Fitting a nanobody to a BrnT family toxin

How does a binder grip a surface where oily side chains lie among charged and polar ones? This site on a BrnT family toxin from Paracoccaceae poses that problem, with aromatic rings, a histidine and a glutamate close together on its strands. Covering a polar group costs it water, so a binder generally has to offer something in return.

The target sequence is: MKFEYDPDKSAANREKHGIDFDEAQALWDDPYLIEAPAKVTDEPRFLAVGMIGARHWTAVYTHRSDRVRIISVRRARKQEIDHYEGD

The starting nanobody is: QVQLVESGGGLVQPGGSLRLSCAASGFTVSRAFMNWYRQVPGQGLEWVTSITRRGLPYYADSVKGRFTVSRDNPKSTVSLQMNSLKPEDTGVYYCMAETTDGGLSLHWGQGTQVTVSS

Structure prediction before any mutation:
Amino acid sequence: MKFEYDPDKSAANREKHGIDFDEAQALWDDPYLIEAPAKVTDEPRFLAVGMIGARHWTAVYTHRSDRVRIISVRRARKQEIDHYEGD
Amino acid sequence: QVQLVESGGGLVQPGGSLRLSCAASGFTVSRAFMNWYRQVPGQGLEWVTSITRRGLPYYADSVKGRFTVSRDNPKSTVSLQMNSLKPEDTGVYYCMAETTDGGLSLHWGQGTQVTVSS
Repeated sequence: MKFEYDPDKSAANREKHGIDFDEAQALWDDPYLIEAPAKVTDEPRFLAVGMIGARHWTAVYTHRSDRVRIISVRRARKQEIDHYEGD
Repeated sequence: QVQLVESGGGLVQPGGSLRLSCAASGFTVSRAFMNWYRQVPGQGLEWVTSITRRGLPYYADSVKGRFTVSRDNPKSTVSLQMNSLKPEDTGVYYCMAETTDGGLSLHWGQGTQVTVSS
């Protein structure tokens, strides 16, 4: 299994942002996915910006051994979309 | 087949320097999110530094200003320059690649030992 997450946070994310963490895994199928830093200390968190269908999403995640832990997912912001598209 | 091989570890005195190298094969290193982790004696695996596909580095607070990560895409290598080493930096250093060709994959090297001791 390549992903892990807190099921309660996944359900809350779907209610708030319209996507749960099972659906969000498709973001890592985007061959143009980009990474960016998240504001963290010694435990790294990263942003992954990419597309699922026609929409851009931003996931906050971290590495746990051989898995990606998904922390939150939201629609990508304008600046993130511009970075993804190369503007 | 993806392979990561770390090298450059060794025994060094406090305040010394080492340069680790991670040789990658079986994937396009310029398109991978590259990471360094370390296994510290008596502790779990600890993140040290990362360098994005675009070459943007991040550092754990404990190594900022002392360590520098870089990539050499023509040679398919990632390097970790470690300066002002402390005994607390002792551990096995692992290179890890996050690749997305054909979906998410995390690939780990075998590790290289770094020992900082007087």

Residues are numbered sequentially along each chain, not by an antibody scheme. None of these binders has been made or assayed; all structures and outcomes are computed. Each round mutates the nanobody and compares it with the running best.

What does isoleucine in place of Thr99, in CDR3, do? Computed binding goes up, and the mutation is kept. Neither residue touches the target steadily, so contacts do not explain the gain.

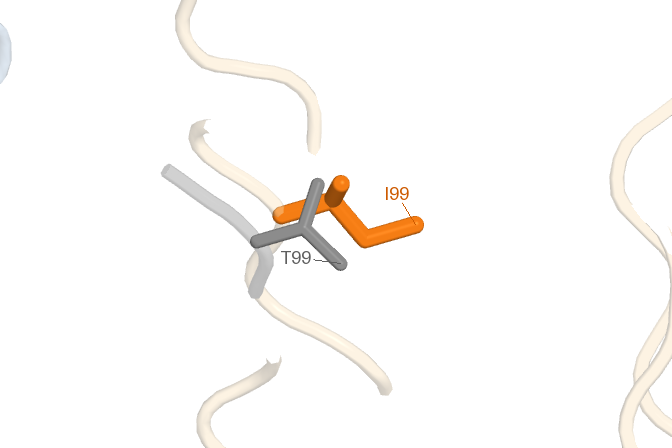
Isoleucine in place of Thr99, with no target residue near enough to draw; close-ups show old side chains gray, new ones orange and target residues blue. Dashes in these pictures mark polar contacts in a single prediction; only those that persist from model to model count as bonds in the text.

What about valine in place of Asn35 in CDR1, together with histidine in place of Thr52 in CDR2? The pair is predicted to be harmless but no help, and is not kept. Valine, like asparagine, only grazes the target's Phe46 and His63. Where threonine rested against target Glu35, histidine adds hydrogen bonds to that residue and the Leu33 backbone, and meets Ile34. The two mutations could be offsetting each other.

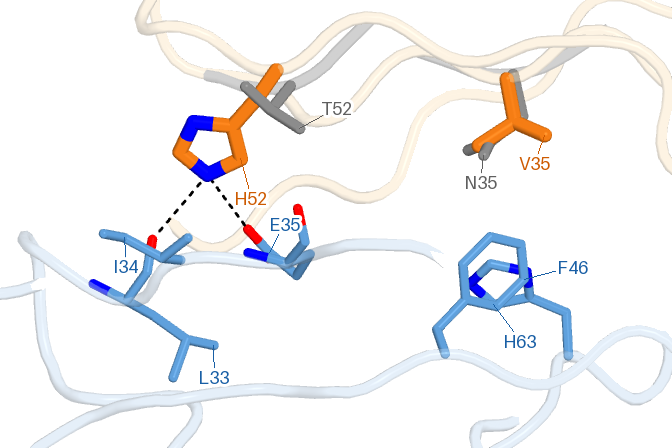
Histidine in place of Thr52 and valine in place of Asn35, with target Leu33, Ile34, Glu35, Phe46 and His63.

How does tyrosine in place of Arg53, in CDR2, fare? Computed binding goes down sharply. Arginine forms a salt bridge with the target's Glu35, while tyrosine merely brushes target residues 32 to 34. Losing the charge pair is the likely cost.

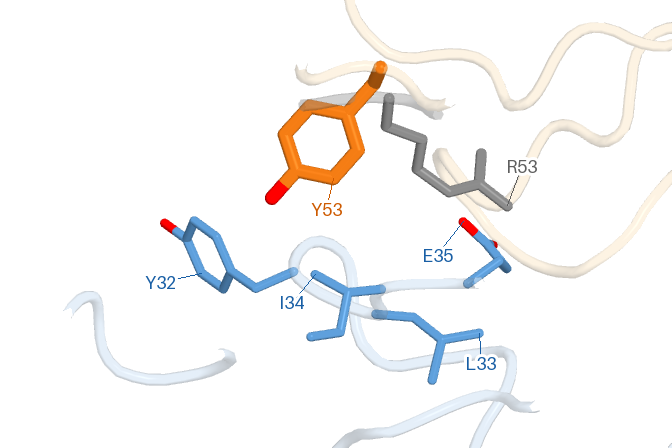
Tyrosine in place of Arg53, with target Tyr32, Leu33, Ile34 and Glu35.

And histidine in place of Thr52 on its own? It is predicted to be very harmful. This time histidine hardly reaches the target's Glu35, and binder Arg54 loses its hold on target Ile34 and the Tyr84 backbone. The larger ring may unsettle CDR2, a cost that Val35 apparently offset earlier.

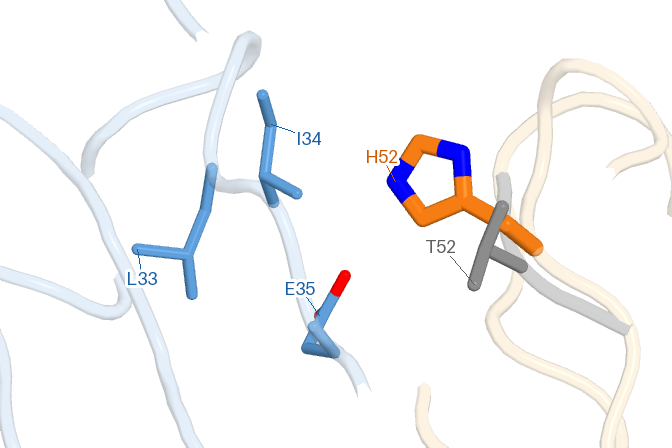
Histidine in place of Thr52, with target Leu33, Ile34 and Glu35.

What happens with valine in place of Asn35 and, in CDR2, phenylalanine in place of Leu56? Computed binding goes up, and both are carried forward. Phenylalanine lies against the target's His83, which leucine only skimmed. Valine still makes little contact, though binder Tyr37 now meets target Phe46. This round alone cannot divide the credit.

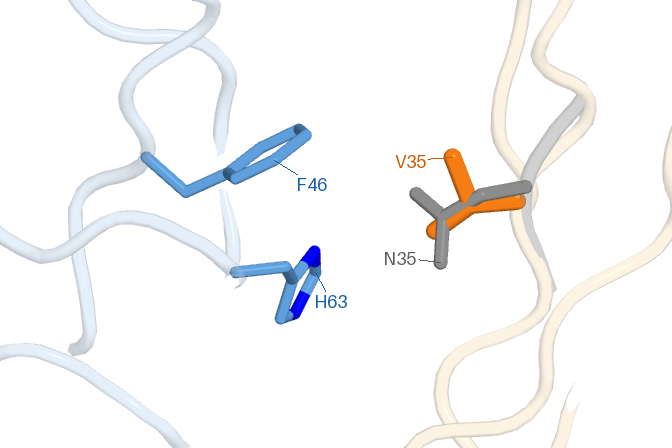
Valine in place of Asn35, with target Phe46 and His63.

What follows from tyrosine in place of Glu98, in CDR3? Computed binding goes down steeply, and no reliable pose emerges. Glutamate sits near the like charge of target Glu35, but it hydrogen-bonds to the target's Trp28, Tyr61 and His63. A tyrosine probably cannot serve all three partners.

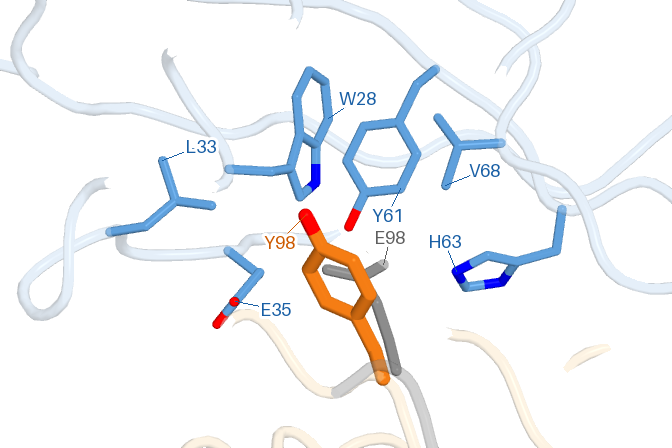
Tyrosine in place of Glu98, laid onto the earlier pose, with target Trp28, Glu35, Tyr61 and His63.

How about tyrosine in place of Thr100, further along CDR3? The mutation is predicted to be harmful. Tyrosine keeps threonine's contact with the target's Trp28, adds a hydrogen bond to it and reaches target Leu33. These extra contacts leave the decline unexplained.

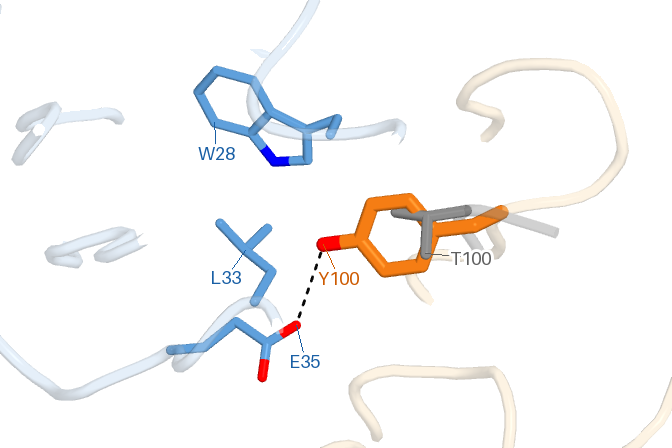
Tyrosine in place of Thr100, with target Trp28, Leu33 and Glu35.

What does isoleucine in place of Glu98 bring? Computed binding goes down a long way, and the binder's placement becomes uncertain. Isoleucine removes the like charge but cannot hydrogen-bond through its side chain, which suggests that glutamate's three bonds outweigh any repulsion.

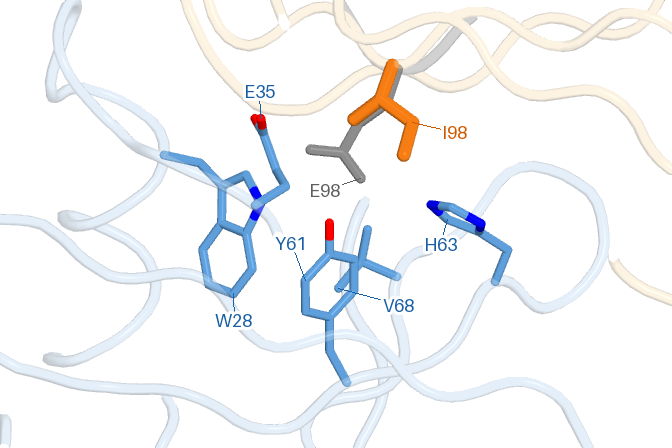
Isoleucine in place of Glu98, laid onto the earlier pose, with target Trp28, Glu35, Tyr61 and His63.

Next, what of lysine in place of Leu106, in CDR3? It is predicted to be severely harmful, leaving no trustworthy pose. Leucine nestles against the target's His63, Asp66, Arg67 and Val68. Despite the nearby aspartate, a long, charged side chain seems a poor substitute for compact nonpolar packing.

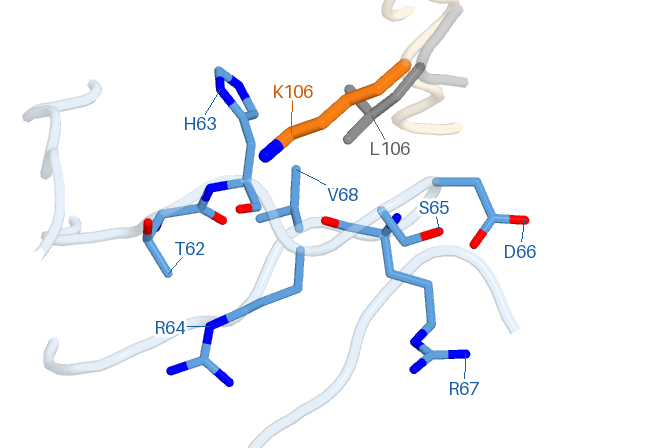
Lysine in place of Leu106, laid onto the earlier pose, with target His63, Asp66, Arg67 and Val68.

What if leucine returns in place of Phe56? Computed binding stays about level, and the running best retains phenylalanine. Contact with the target's His83 fades at little apparent cost, so Val35 probably supplied the earlier paired gain.

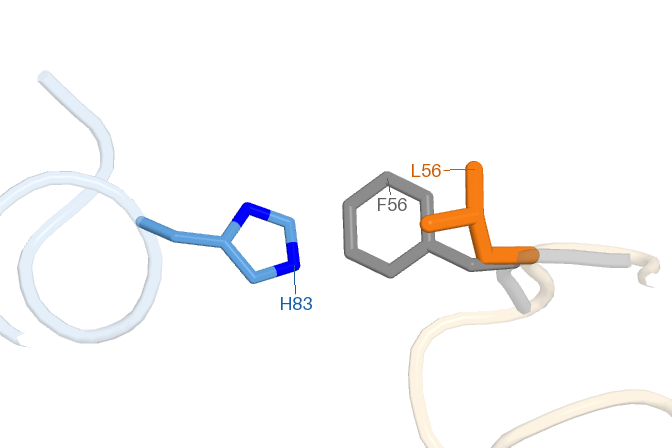
Leucine in place of Phe56, with target His83.

Where does leucine in place of Arg53 lead? Computed binding goes down heavily. The salt bridge to the target's Glu35 disappears, binder Thr52 loses contact with that glutamate, and binder Arg54 gives up hydrogen bonds to the backbone of target Tyr32 and Tyr84. With two uncharged replacements faring so poorly, arginine looks like an anchor for the loop.

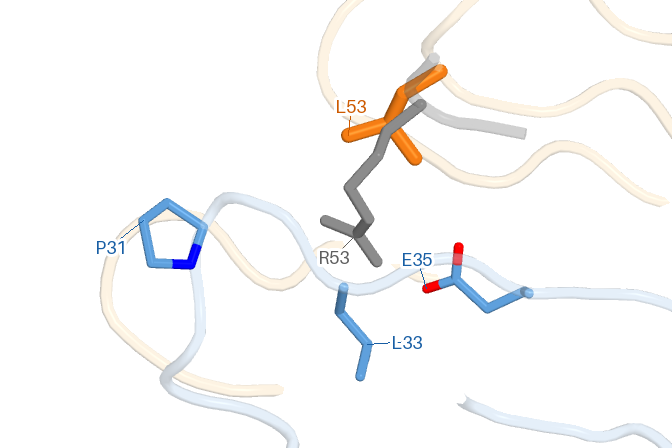
Leucine in place of Arg53, with target Pro31, Leu33 and Glu35.

How does phenylalanine in place of Leu106 compare? It is predicted to be very harmful, and the complex cannot be modelled with confidence. Phenylalanine is nonpolar too, so leucine's fit between the target's His63 and Val68 probably depends on size and shape as well.

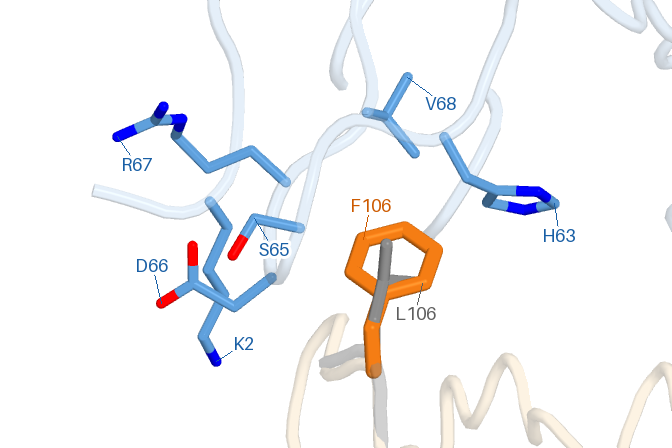
Phenylalanine in place of Leu106, with target His63, Asp66, Arg67 and Val68.

What comes of alanine in place of Thr52? The mutation is predicted to be helpful and joins the running best. Alanine still touches the target's Glu35, and binder Arg54 gains contact with target Tyr32. A smaller side chain may let CDR2 settle more comfortably.

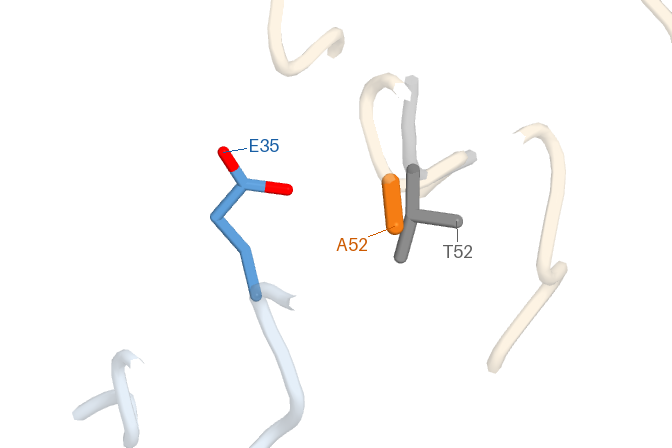
Alanine in place of Thr52, with target Glu35.

What about threonine in place of Tyr58 in CDR2, combined with leucine in place of Glu98? Computed binding goes down drastically, with no dependable pose. Tyrosine had covered the target's Ala36 and Pro37 and hydrogen-bonded to its His83. Given the earlier rounds, removing Glu98 could account for the drop, so the effect of Thr58 is unknown.

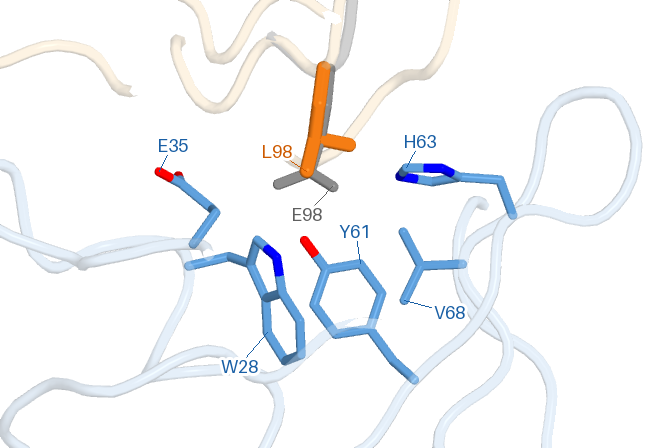
Leucine in place of Glu98, laid onto the earlier pose, with target Trp28, Glu35, Tyr61 and His63.

What does tyrosine in place of Ala52 do? It is predicted to be strongly harmful. The ring extends beyond the target's Glu35 to Ala36 and Pro37, but binder Arg53 loses a backbone hydrogen bond to that glutamate, and framework residues Tyr37 and Trp47 each lose a contact. Bulk here seems to come at its neighbours' expense.

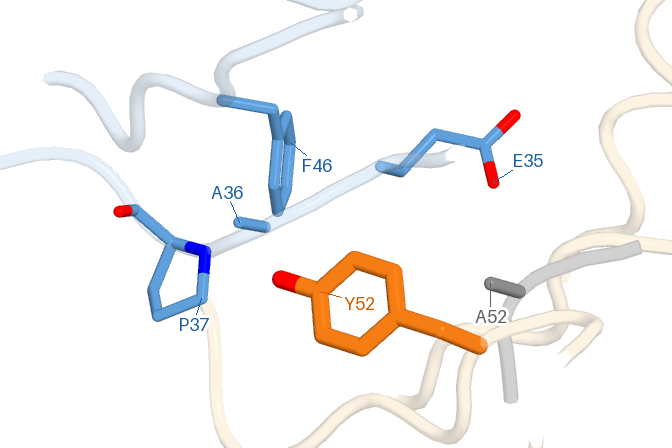
Tyrosine in place of Ala52, with target Glu35, Ala36, Pro37 and Phe46.

And proline in place of Thr28, in CDR1? This is predicted to be harmless, with no gain, and threonine stays. Neither residue makes lasting contact with the target.

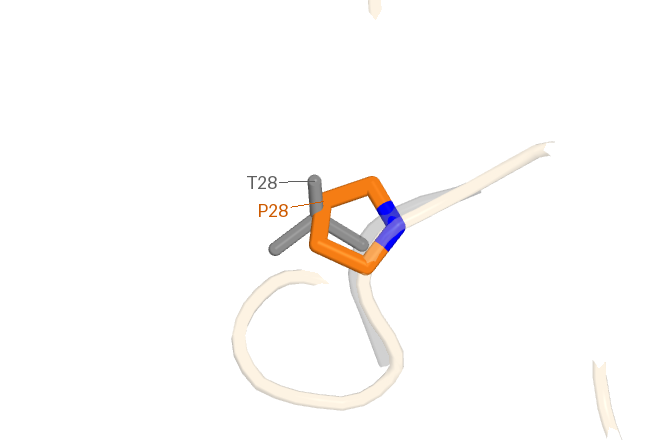
Proline in place of Thr28, with no target residue near enough to draw.

How does histidine in place of Phe33, also in CDR1, turn out? Computed binding goes up, and histidine is kept. It gives up phenylalanine's contact with target His63, but stays against the target's Glu35 and Phe46 and hydrogen-bonds to its Tyr61. Binder Val35 takes over from Tyr37 against Phe46, and binder Arg53 bonds to the backbone of target Asp30. A ring that both packs and hydrogen-bonds plausibly suits this mixed patch.

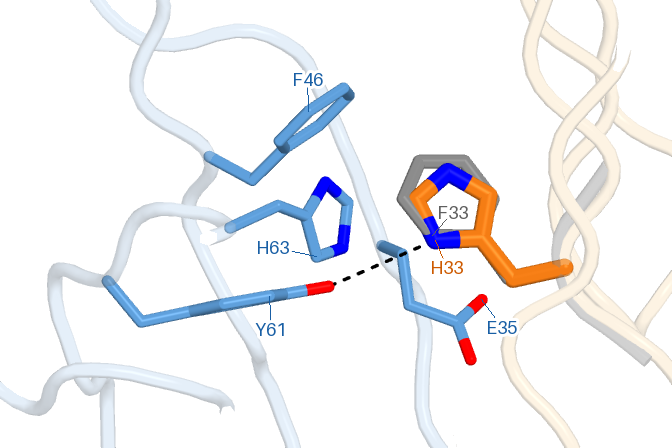
Histidine in place of Phe33, with target Glu35, Phe46, Tyr61 and His63.

What happens with tryptophan in place of Val35? Computed binding goes down sharply. Tryptophan reaches the target's Glu35 and His63 as well as Phe46, but the pose shifts, and binder His33 loses both Phe46 and its bond to Tyr61. The large ring probably crowds the interface.

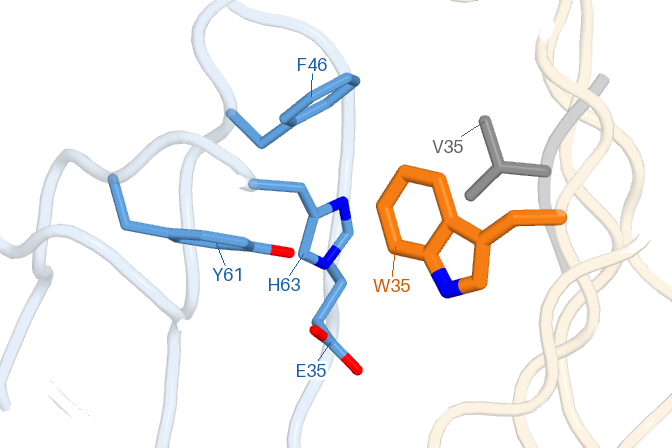
Tryptophan in place of Val35, with target Glu35, Phe46, Tyr61 and His63.

The overall best therefore carries His33, Val35, Ala52, Phe56 and Ile99. It is predicted to bind far better than the start, with a confidently modelled interface.

Its sequence is: QVQLVESGGGLVQPGGSLRLSCAASGFTVSRAHMVWYRQVPGQGLEWVTSIARRGFPYYADSVKGRFTVSRDNPKSTVSLQMNSLKPEDTGVYYCMAEITDGGLSLHWGQGTQVTVSS

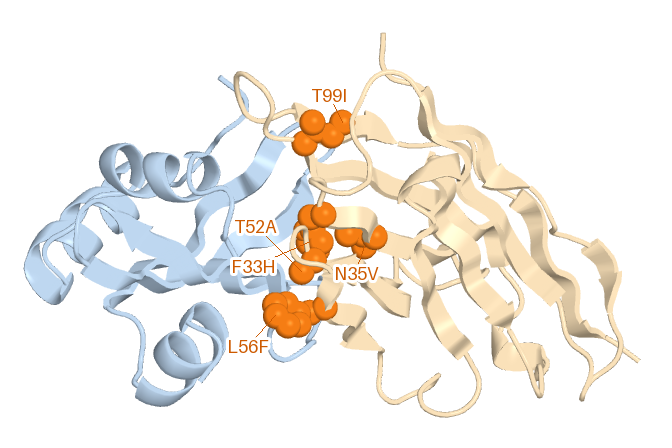
The final complex, with the target pale blue, the binder pale orange and the side chains that differ from the start as orange spheres.

So what does this target want from a binder? The predictions favor three anchors: arginine at 53 to pair with target Glu35, glutamate at 98 to hydrogen-bond with target Trp28, Tyr61 and His63, and leucine at 106 to fit against target His63 and Val68. Around them, they favor histidine at 33, compact valine at 35 and tiny alanine at 52, plus isoleucine at 99, away from direct contact. Position 56 accepts leucine or phenylalanine. Binder Tyr37, Trp47, Arg54, Tyr58 and Leu104 also line the interface, though none was varied alone.

The predictions argue against uncharged replacements at 53 and 98, lysine or phenylalanine at 106, and large rings at 35, 52 and 100. At those last three positions, a bigger side chain can touch more of the target and still lower computed binding.